# Designing a minibinder for a YwqK family antitoxin

How can a small helical protein cover a sheet where greasy and aromatic side chains lie among acids and bases? It has to bury the nonpolar patches without stranding a charge. That is the problem posed by this YwqK family toxin-antitoxin system antitoxin from a Marinimicrobia bacterium.

Target: MTFKKIFSLFLSFSILFCQKDININSLVKMNDTFIIKGEELPANGIVFQLKNGKKEIMGNLKNGKKNGIWIEWHNYGRRLQETYKNGVLDGFVSIYYMNGQKEWRHTYNNGVLEGNYTRWHKNGKRAIDGFFENGIPVGIWAWRDKDGNILKRETFKKKEKGIIKGMKEYTDVHTIK

Starting binder, 73 residues: MTDMQRIVAATARELREEAQRISDASDSPAARRRVRQLRRAAFLLEQSLMLSDDPDVTDDDLEFRYLVIMKEL

Predicted structure:
């Protein structure tokens, strides 16, 4: 095997393992795994979409699963940003107003809403602060107007433990001004 | 009330009614999971609707919230 053949094999091997750019329209989903149309193996690489002839990066596929930050680009600069681990939502899920301000942020753990929940007014002031456990609103939730005044405060009982604890730990709905 | 606000409100009601029907018919783990999913989506739609009283919030804003919430069902 000559040097040129050995070098060519290494170059081909390197190209095979390089991260490739994948048009979203070339993908099909089979058993929760993304595959490039006409191929058999799970897709690997950076996924993009074409919008008005421009490439817009959407996210990464690892072994056919969404991995890391994924972005859906919507009209007027609006975007949905999702965090994936092994194809499952894990981390922040956020949407943004047209003006670029954060509109909401949800926290996911292994595909389930878990932890802090925040929404904002267009002026960047907080509109809702709350918390989820196992996809259920729990604890103290606060709603605010655009000036930051409390409109409403509500305490949600934890259902699984609420039968035992919630009957004694949480107060009635608070009056909000 | 705008057409999008009416759609969001009607959808939240339908999701809660469906969750109640499932809850009344079954207590299986799958039924409980589906009930949680439906009630969560309804809750998020209701929060989105409440915040749309702000005149600066457009129907495009509300539609985007709606699409993202419904994507998870």

All structures and outcomes here are computed, and no affinity is measured. Each candidate is made from and compared with the parent sequence, the best design so far. Mutations are always in the binder.

## Helix 3 and the neighbouring end of helix 2

Problem: Binder E72 hydrogen-bonds to target Y108. Is the E72Y variant predicted to be a stronger binder?

Solution: Yes, stronger in the model. Tyrosine lies against target L89 and V93 and hydrogen-bonds to E82. Covering nonpolar surface while removing an acid near E82 probably helps. E72Y joins the parent sequence.

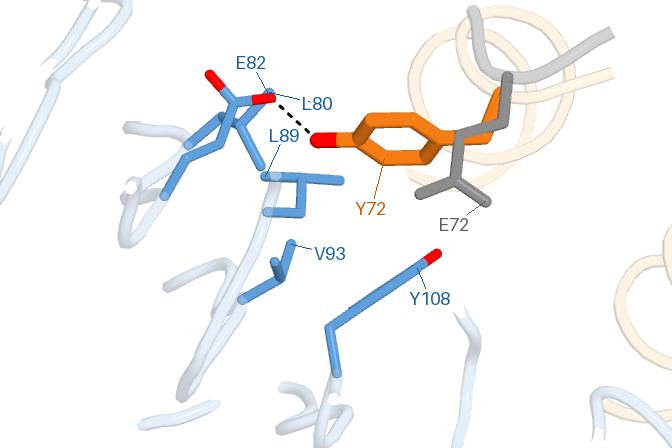
E72Y near target E82, L89, V93 and Y108, with the old side chain gray, the new one orange and the target blue. Here and below, any dashes link polar atoms that lie close in one sampled model; the description keeps to bonds found in a majority of the models.

Problem: Binder T58 grazes target R78 and K122, while V68 rests on I95 and W104. Would T58S with V68L be expected to outcompete the parent?

Solution: No, plausibly it would lose. S58 has no lasting contact, and L68 adds target L80. Leucine may crowd the site, though either mutation could be responsible.

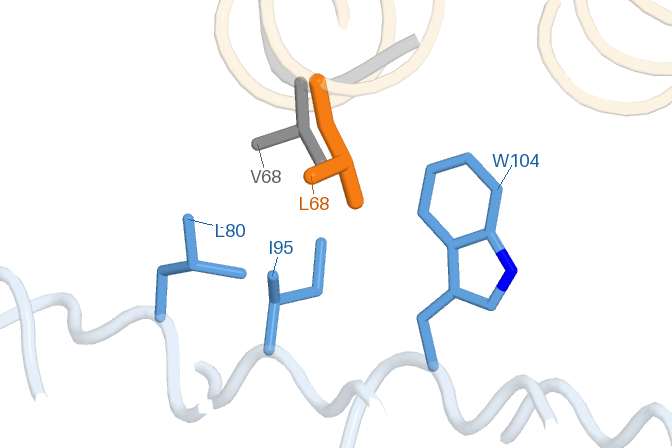
V68L beside target L80, I95 and W104.

Problem: Binder L51 sits against target R119, A127 and I128. Does L51M weaken the modelled interaction?

Solution: No, it is essentially unaffected. Methionine shifts to target H121 and L151, apparently trading one patch for another. The parent stays.

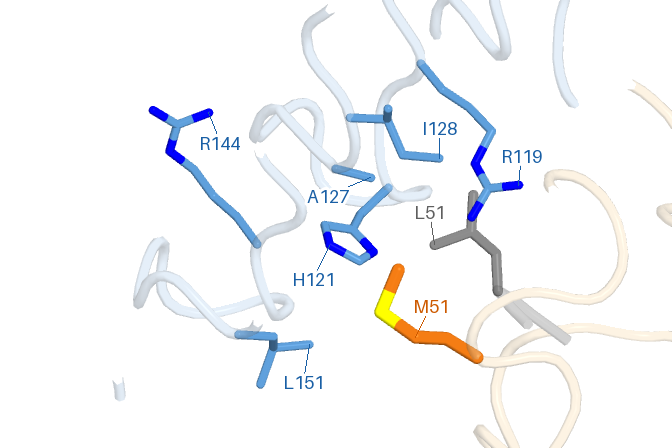
L51M among target R119, H121, A127, I128 and L151.

Problem: Binder V35 has no regular partner, and V68 touches target I95 and W104. Do V35F and V68E improve predicted affinity?

Solution: No, it drops sharply. F35 finds no partner either. E68 puts a charge against the same nonpolar residues and near acidic target E82, making it the likelier culprit.

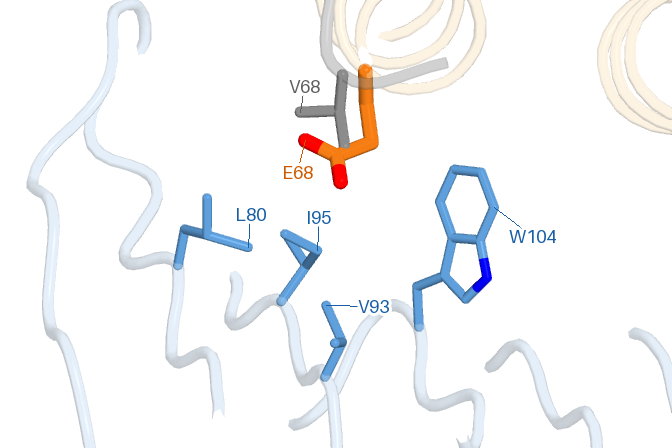
V68E near target L80, V93, I95 and W104.

Problem: Binder R40 touches target L113 and G135; V68 touches I95 and W104. Would the model prefer R40W with V68Y?

Solution: No, the parent is predicted to bind better. W40 meets target H106, L113 and F132, while Y68 spreads to L80 and V93 and hydrogen-bonds to H106. Binder Q47, however, loses target W143, so the added bulk may displace helix 2.

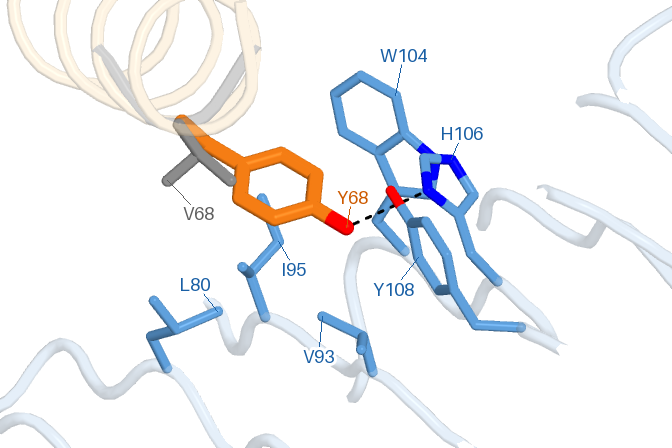
V68Y among target L80, V93, I95, W104 and H106.

Problem: Binder D60 skims target Y76 and R78. D61 forms salt bridges with R78 and K122 and touches Y97. Does D60Q with D61W outperform the parent in predicted binding?

Solution: No, it underperforms badly. Q60 hydrogen-bonds to target Y76, but W61 makes only glancing contacts, and binder D56 loses its bond to K122. Leaving those bases without their acid is the probable cost.

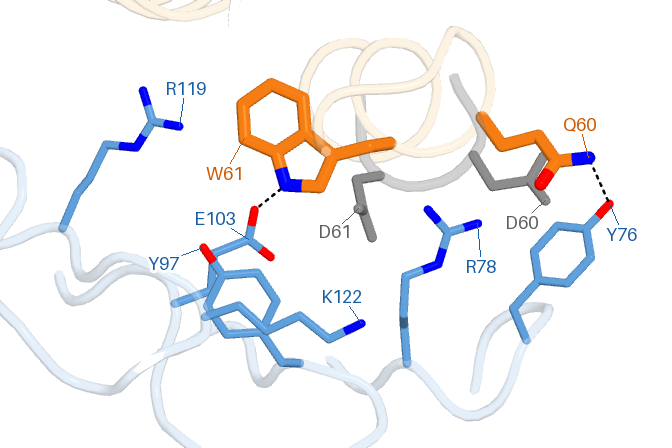
D61W and D60Q near target Y76, R78, Y97 and K122.

Problem: Binder R65 hydrogen-bonds to target Y97, touches W104 and pairs with E103, but lies near positive R119. Is R65N a stronger binder in the model?

Solution: Yes, it is predicted to be stronger. Asparagine hydrogen-bonds to target E103, W104 and R119. A neutral amide can donate and accept, which likely suits these mixed charges without repelling either. R65N is kept.

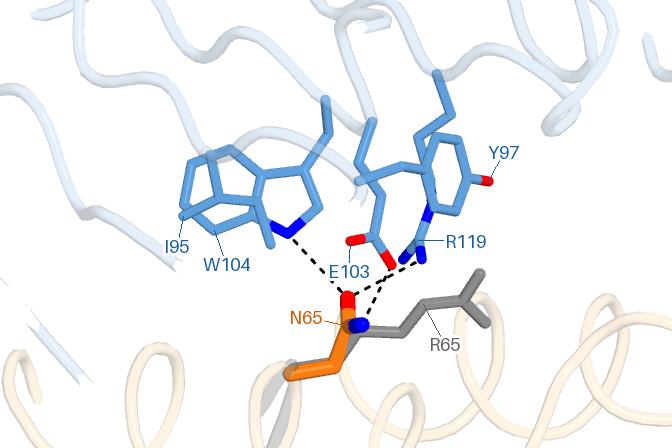
R65N beside target E103, W104 and R119.

## The rim around target Y170 and I176

Problem: Neither binder R16, on helix 1, nor D53 holds a steady contact. Would R16Y with D53Q be expected to outcompete the parent?

Solution: Plausibly not; they look evenly matched. Y16 only brushes target Y170, and Q53 stays free. The parent stands.

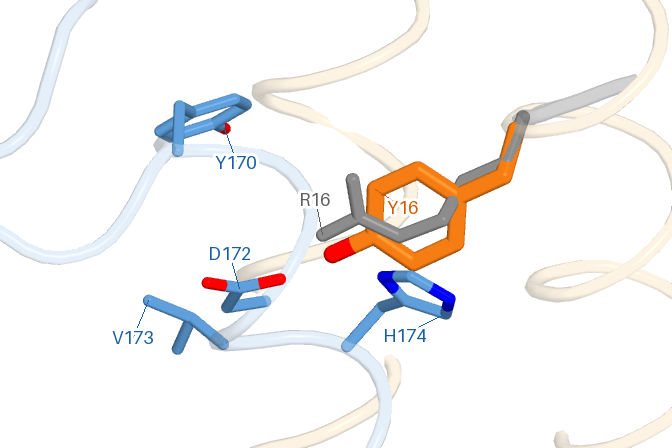
R16Y near target Y170 and V173.

Problem: With binder R16 still unpartnered, does R16Y alone weaken the predicted interaction?

Solution: No, it is essentially unchanged. Y16 now rests against target Y170 and hydrogen-bonds to it, but this peripheral contact seems worth little and is not kept.

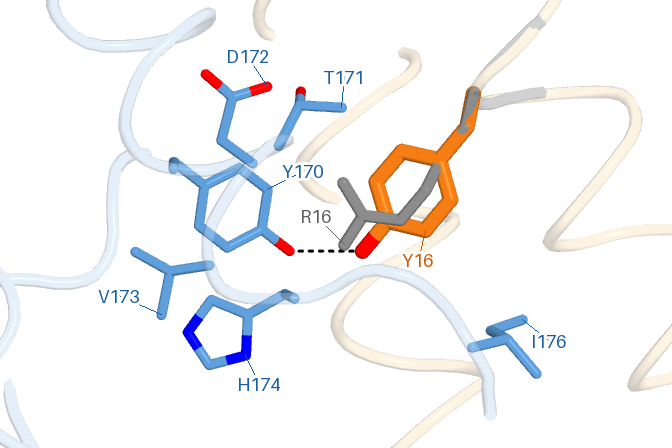
R16Y beside target Y170, D172 and V173.

Problem: Binder M50 leans on target W143. Does M50I improve computed affinity?

Solution: No, it holds steady. The shorter isoleucine keeps no stable contact, suggesting that this touch on W143 is dispensable. The parent remains.

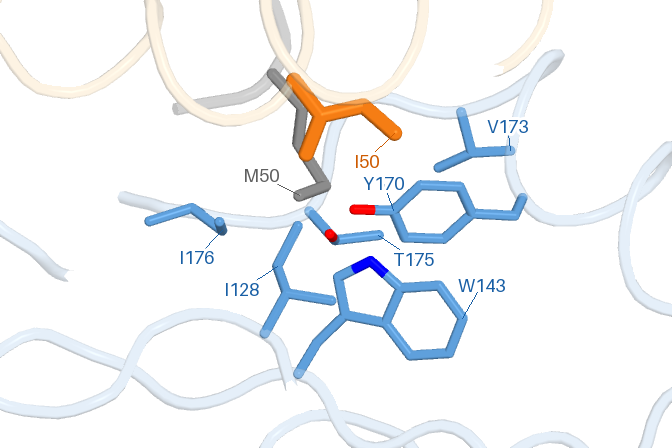
M50I near target I128, W143 and I176.

Problem: Binder M50 touches target W143, and D53 is free. Would M50I with D53Q be preferred for engaging the target?

Solution: No; neither design is predicted to bind better. I50 reaches target I176 and Q53 reaches nothing, apparently an even exchange that leaves the parent in place.

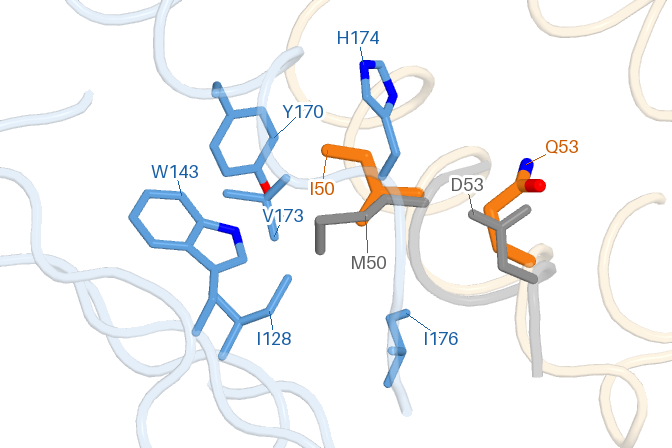
M50I and D53Q with target W143 and I176.

## Along helix 2

Problem: Binder R40 touches target L113, and L51 touches R119, A127 and I128. Does R40A with L51M outperform the parent in the model?

Solution: Yes, it is predicted to bind better. A40 only skims target L113 and G135, while M51 keeps leucine's partners. L51M alone was neutral in an earlier parent, hinting that shedding a long, charged side chain at 40 helps, but R40A is never tested alone. Both are carried forward.

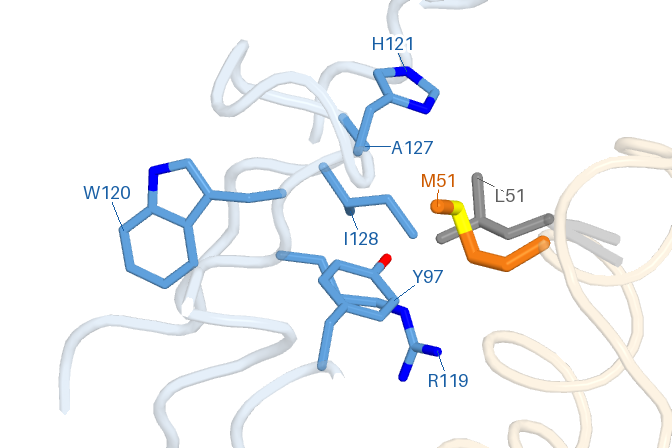
L51M against target R119, A127 and I128.

Problem: Binder R36 lies along target N134 and I136. Is R36L predicted to be a stronger binder?

Solution: No, it should bind about as well. Leucine keeps I136, perhaps doing the job of arginine's hydrocarbon stem. The parent is retained.

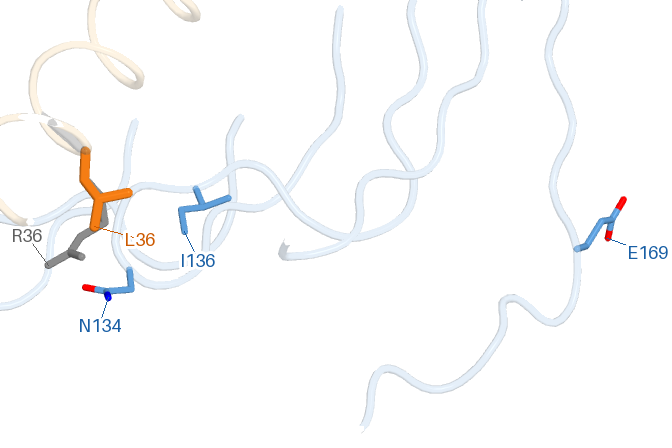
R36L beside target N134 and I136.

Problem: Binder F43 nestles among target F132, P137, W141 and F156, and S48 hydrogen-bonds to R119. Would F43W with S48Q be expected to outcompete the parent?

Solution: No, plausibly it would lose. W43 adds target W143 and Q48 still bonds to R119, but binder N65 loses its own bond to R119. Either larger side chain could be disturbing the fit.

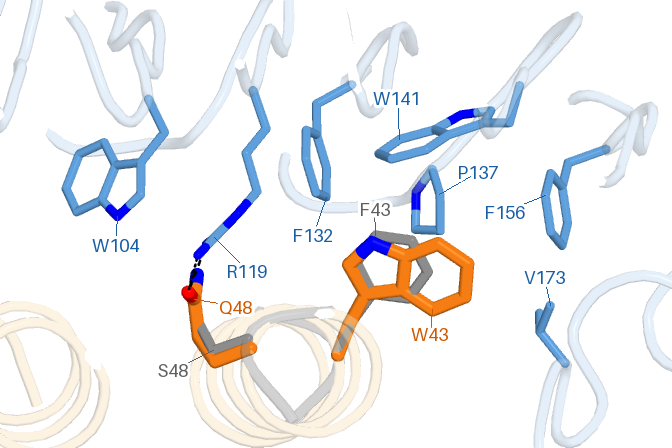
F43W and S48Q with target R119, F132, P137, W141 and F156.

## Charged neighbours of helices 2 and 3

Problem: Binder K71 forms salt bridges with target E72 and E82, close to positive K66. Does K71Q weaken the computed interaction?

Solution: No, it is about the same. Glutamine just grazes target L80 and E82; lost attraction and relieved repulsion may cancel. The parent stays.

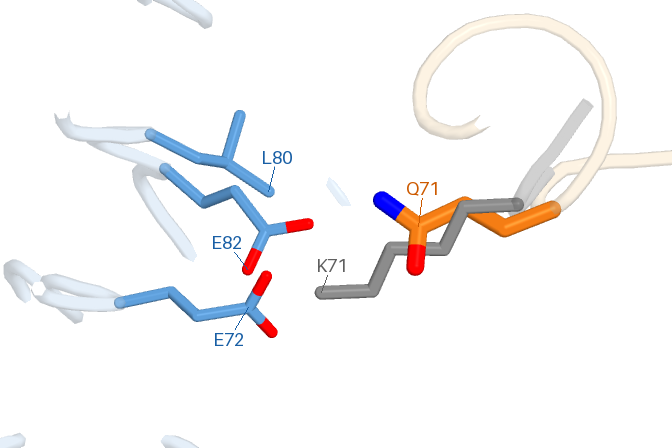
K71Q near target E72, L80 and E82.

Problem: Binder E46 brushes target Y170 and I176, while F64 contacts H74, R78, R79 and I95. Do E46Q and F64R improve predicted affinity?

Solution: No, it is steady, and neither is kept. Q46 has no lasting contact. R64 still covers target I95, pairs with E103 and hydrogen-bonds to H74 and the backbone of R79 and Y96. These gains may offset losing the ring and bringing a positive charge near R78.

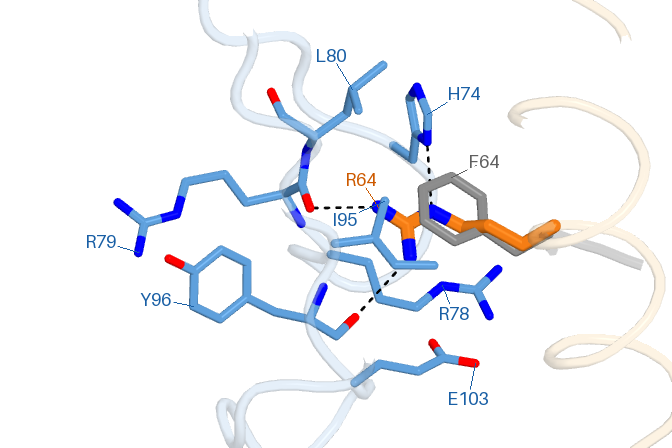
F64R among target H74, R78, R79, I95, Y96 and E103.

Problem: Binder M51 touches target R119, A127 and I128, and in this parent D53 pairs with K177. Would the model prefer M51R with D53Q?

Solution: No; predicted binding is level, so the parent stands. Q53 gives up the salt bridge. R51 keeps methionine's partners and hydrogen-bonds to target H121, perhaps compensating for repulsion from R119.

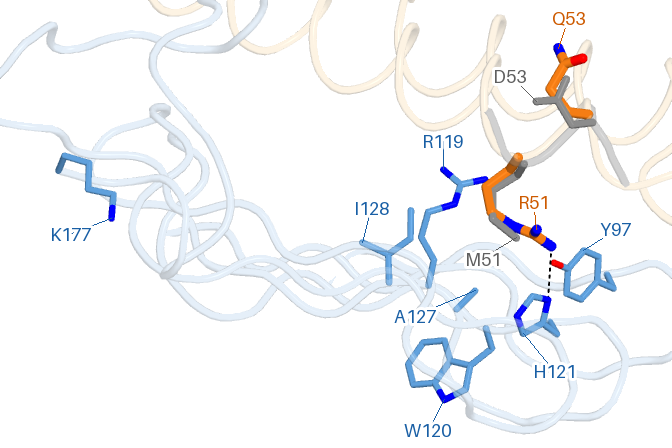
M51R and D53Q with target R119, H121, I128 and K177.

Problem: Binder Y72 hydrogen-bonds to target E82 and covers L89 and V93. Does Y72R outperform the parent in predicted binding?

Solution: No, performance is on par, and Y72 stays. Arginine loses target V93 but keeps L89 and forms a salt bridge with E82. Like tyrosine, it offers nonpolar surface and a donor to that acid, probably explaining the tie.

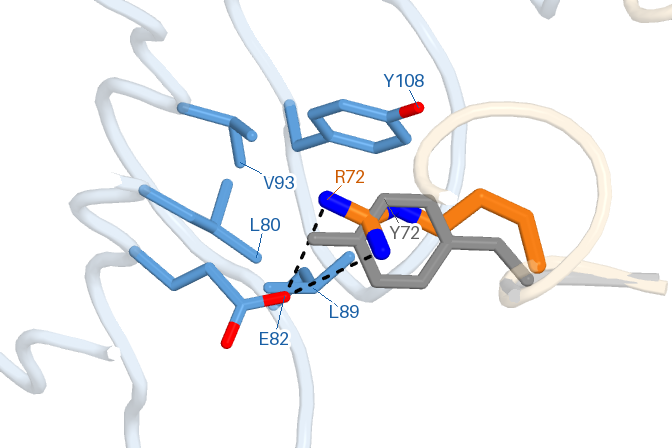
Y72R near target E82, L89 and V93.

## The whole interface

The best design carries R40A, L51M, N65 in place of R65, and Y72 in place of E72. It is predicted to bind far better than the start, with a confidently modelled interface.

Final binder: MTDMQRIVAATARELREEAQRISDASDSPAARRRVRQLRAAAFLLEQSLMMSDDPDVTDDDLEFNYLVIMKYL

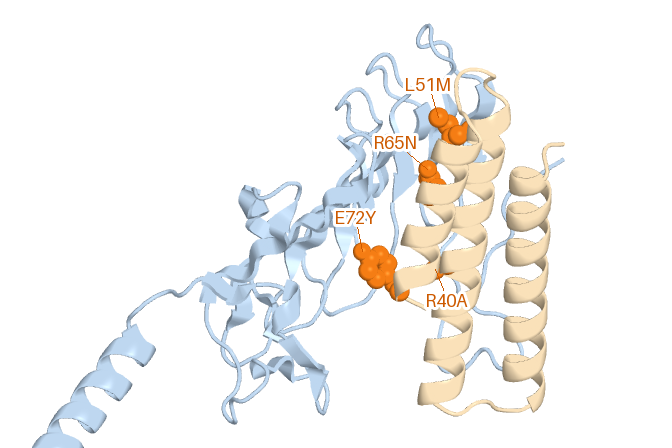
The final complex, with the target pale blue, the binder pale orange and the changed side chains as orange spheres.

The predictions favor a binder with phenylalanine at 43 among target F132, P137, W141 and F156, and a compact valine at 68 on I95 and W104. They favor an acid at 61 for target R78 and K122, a neutral amide at 65 between E103 and R119, and tyrosine or arginine at 72 to cover L89 and bond to E82. Alanine at 40 works alongside methionine at 51, while binder positions 16, 36, 50, 51, 53, 64 and 71 tolerate the replacements tried.

The clearest things to avoid are an acid at binder position 72 and arginine at 65. Larger or charged residues at 68, tryptophan at 61, and enlarging 43 and 48 together also look unfavorable, though that evidence comes from paired mutations.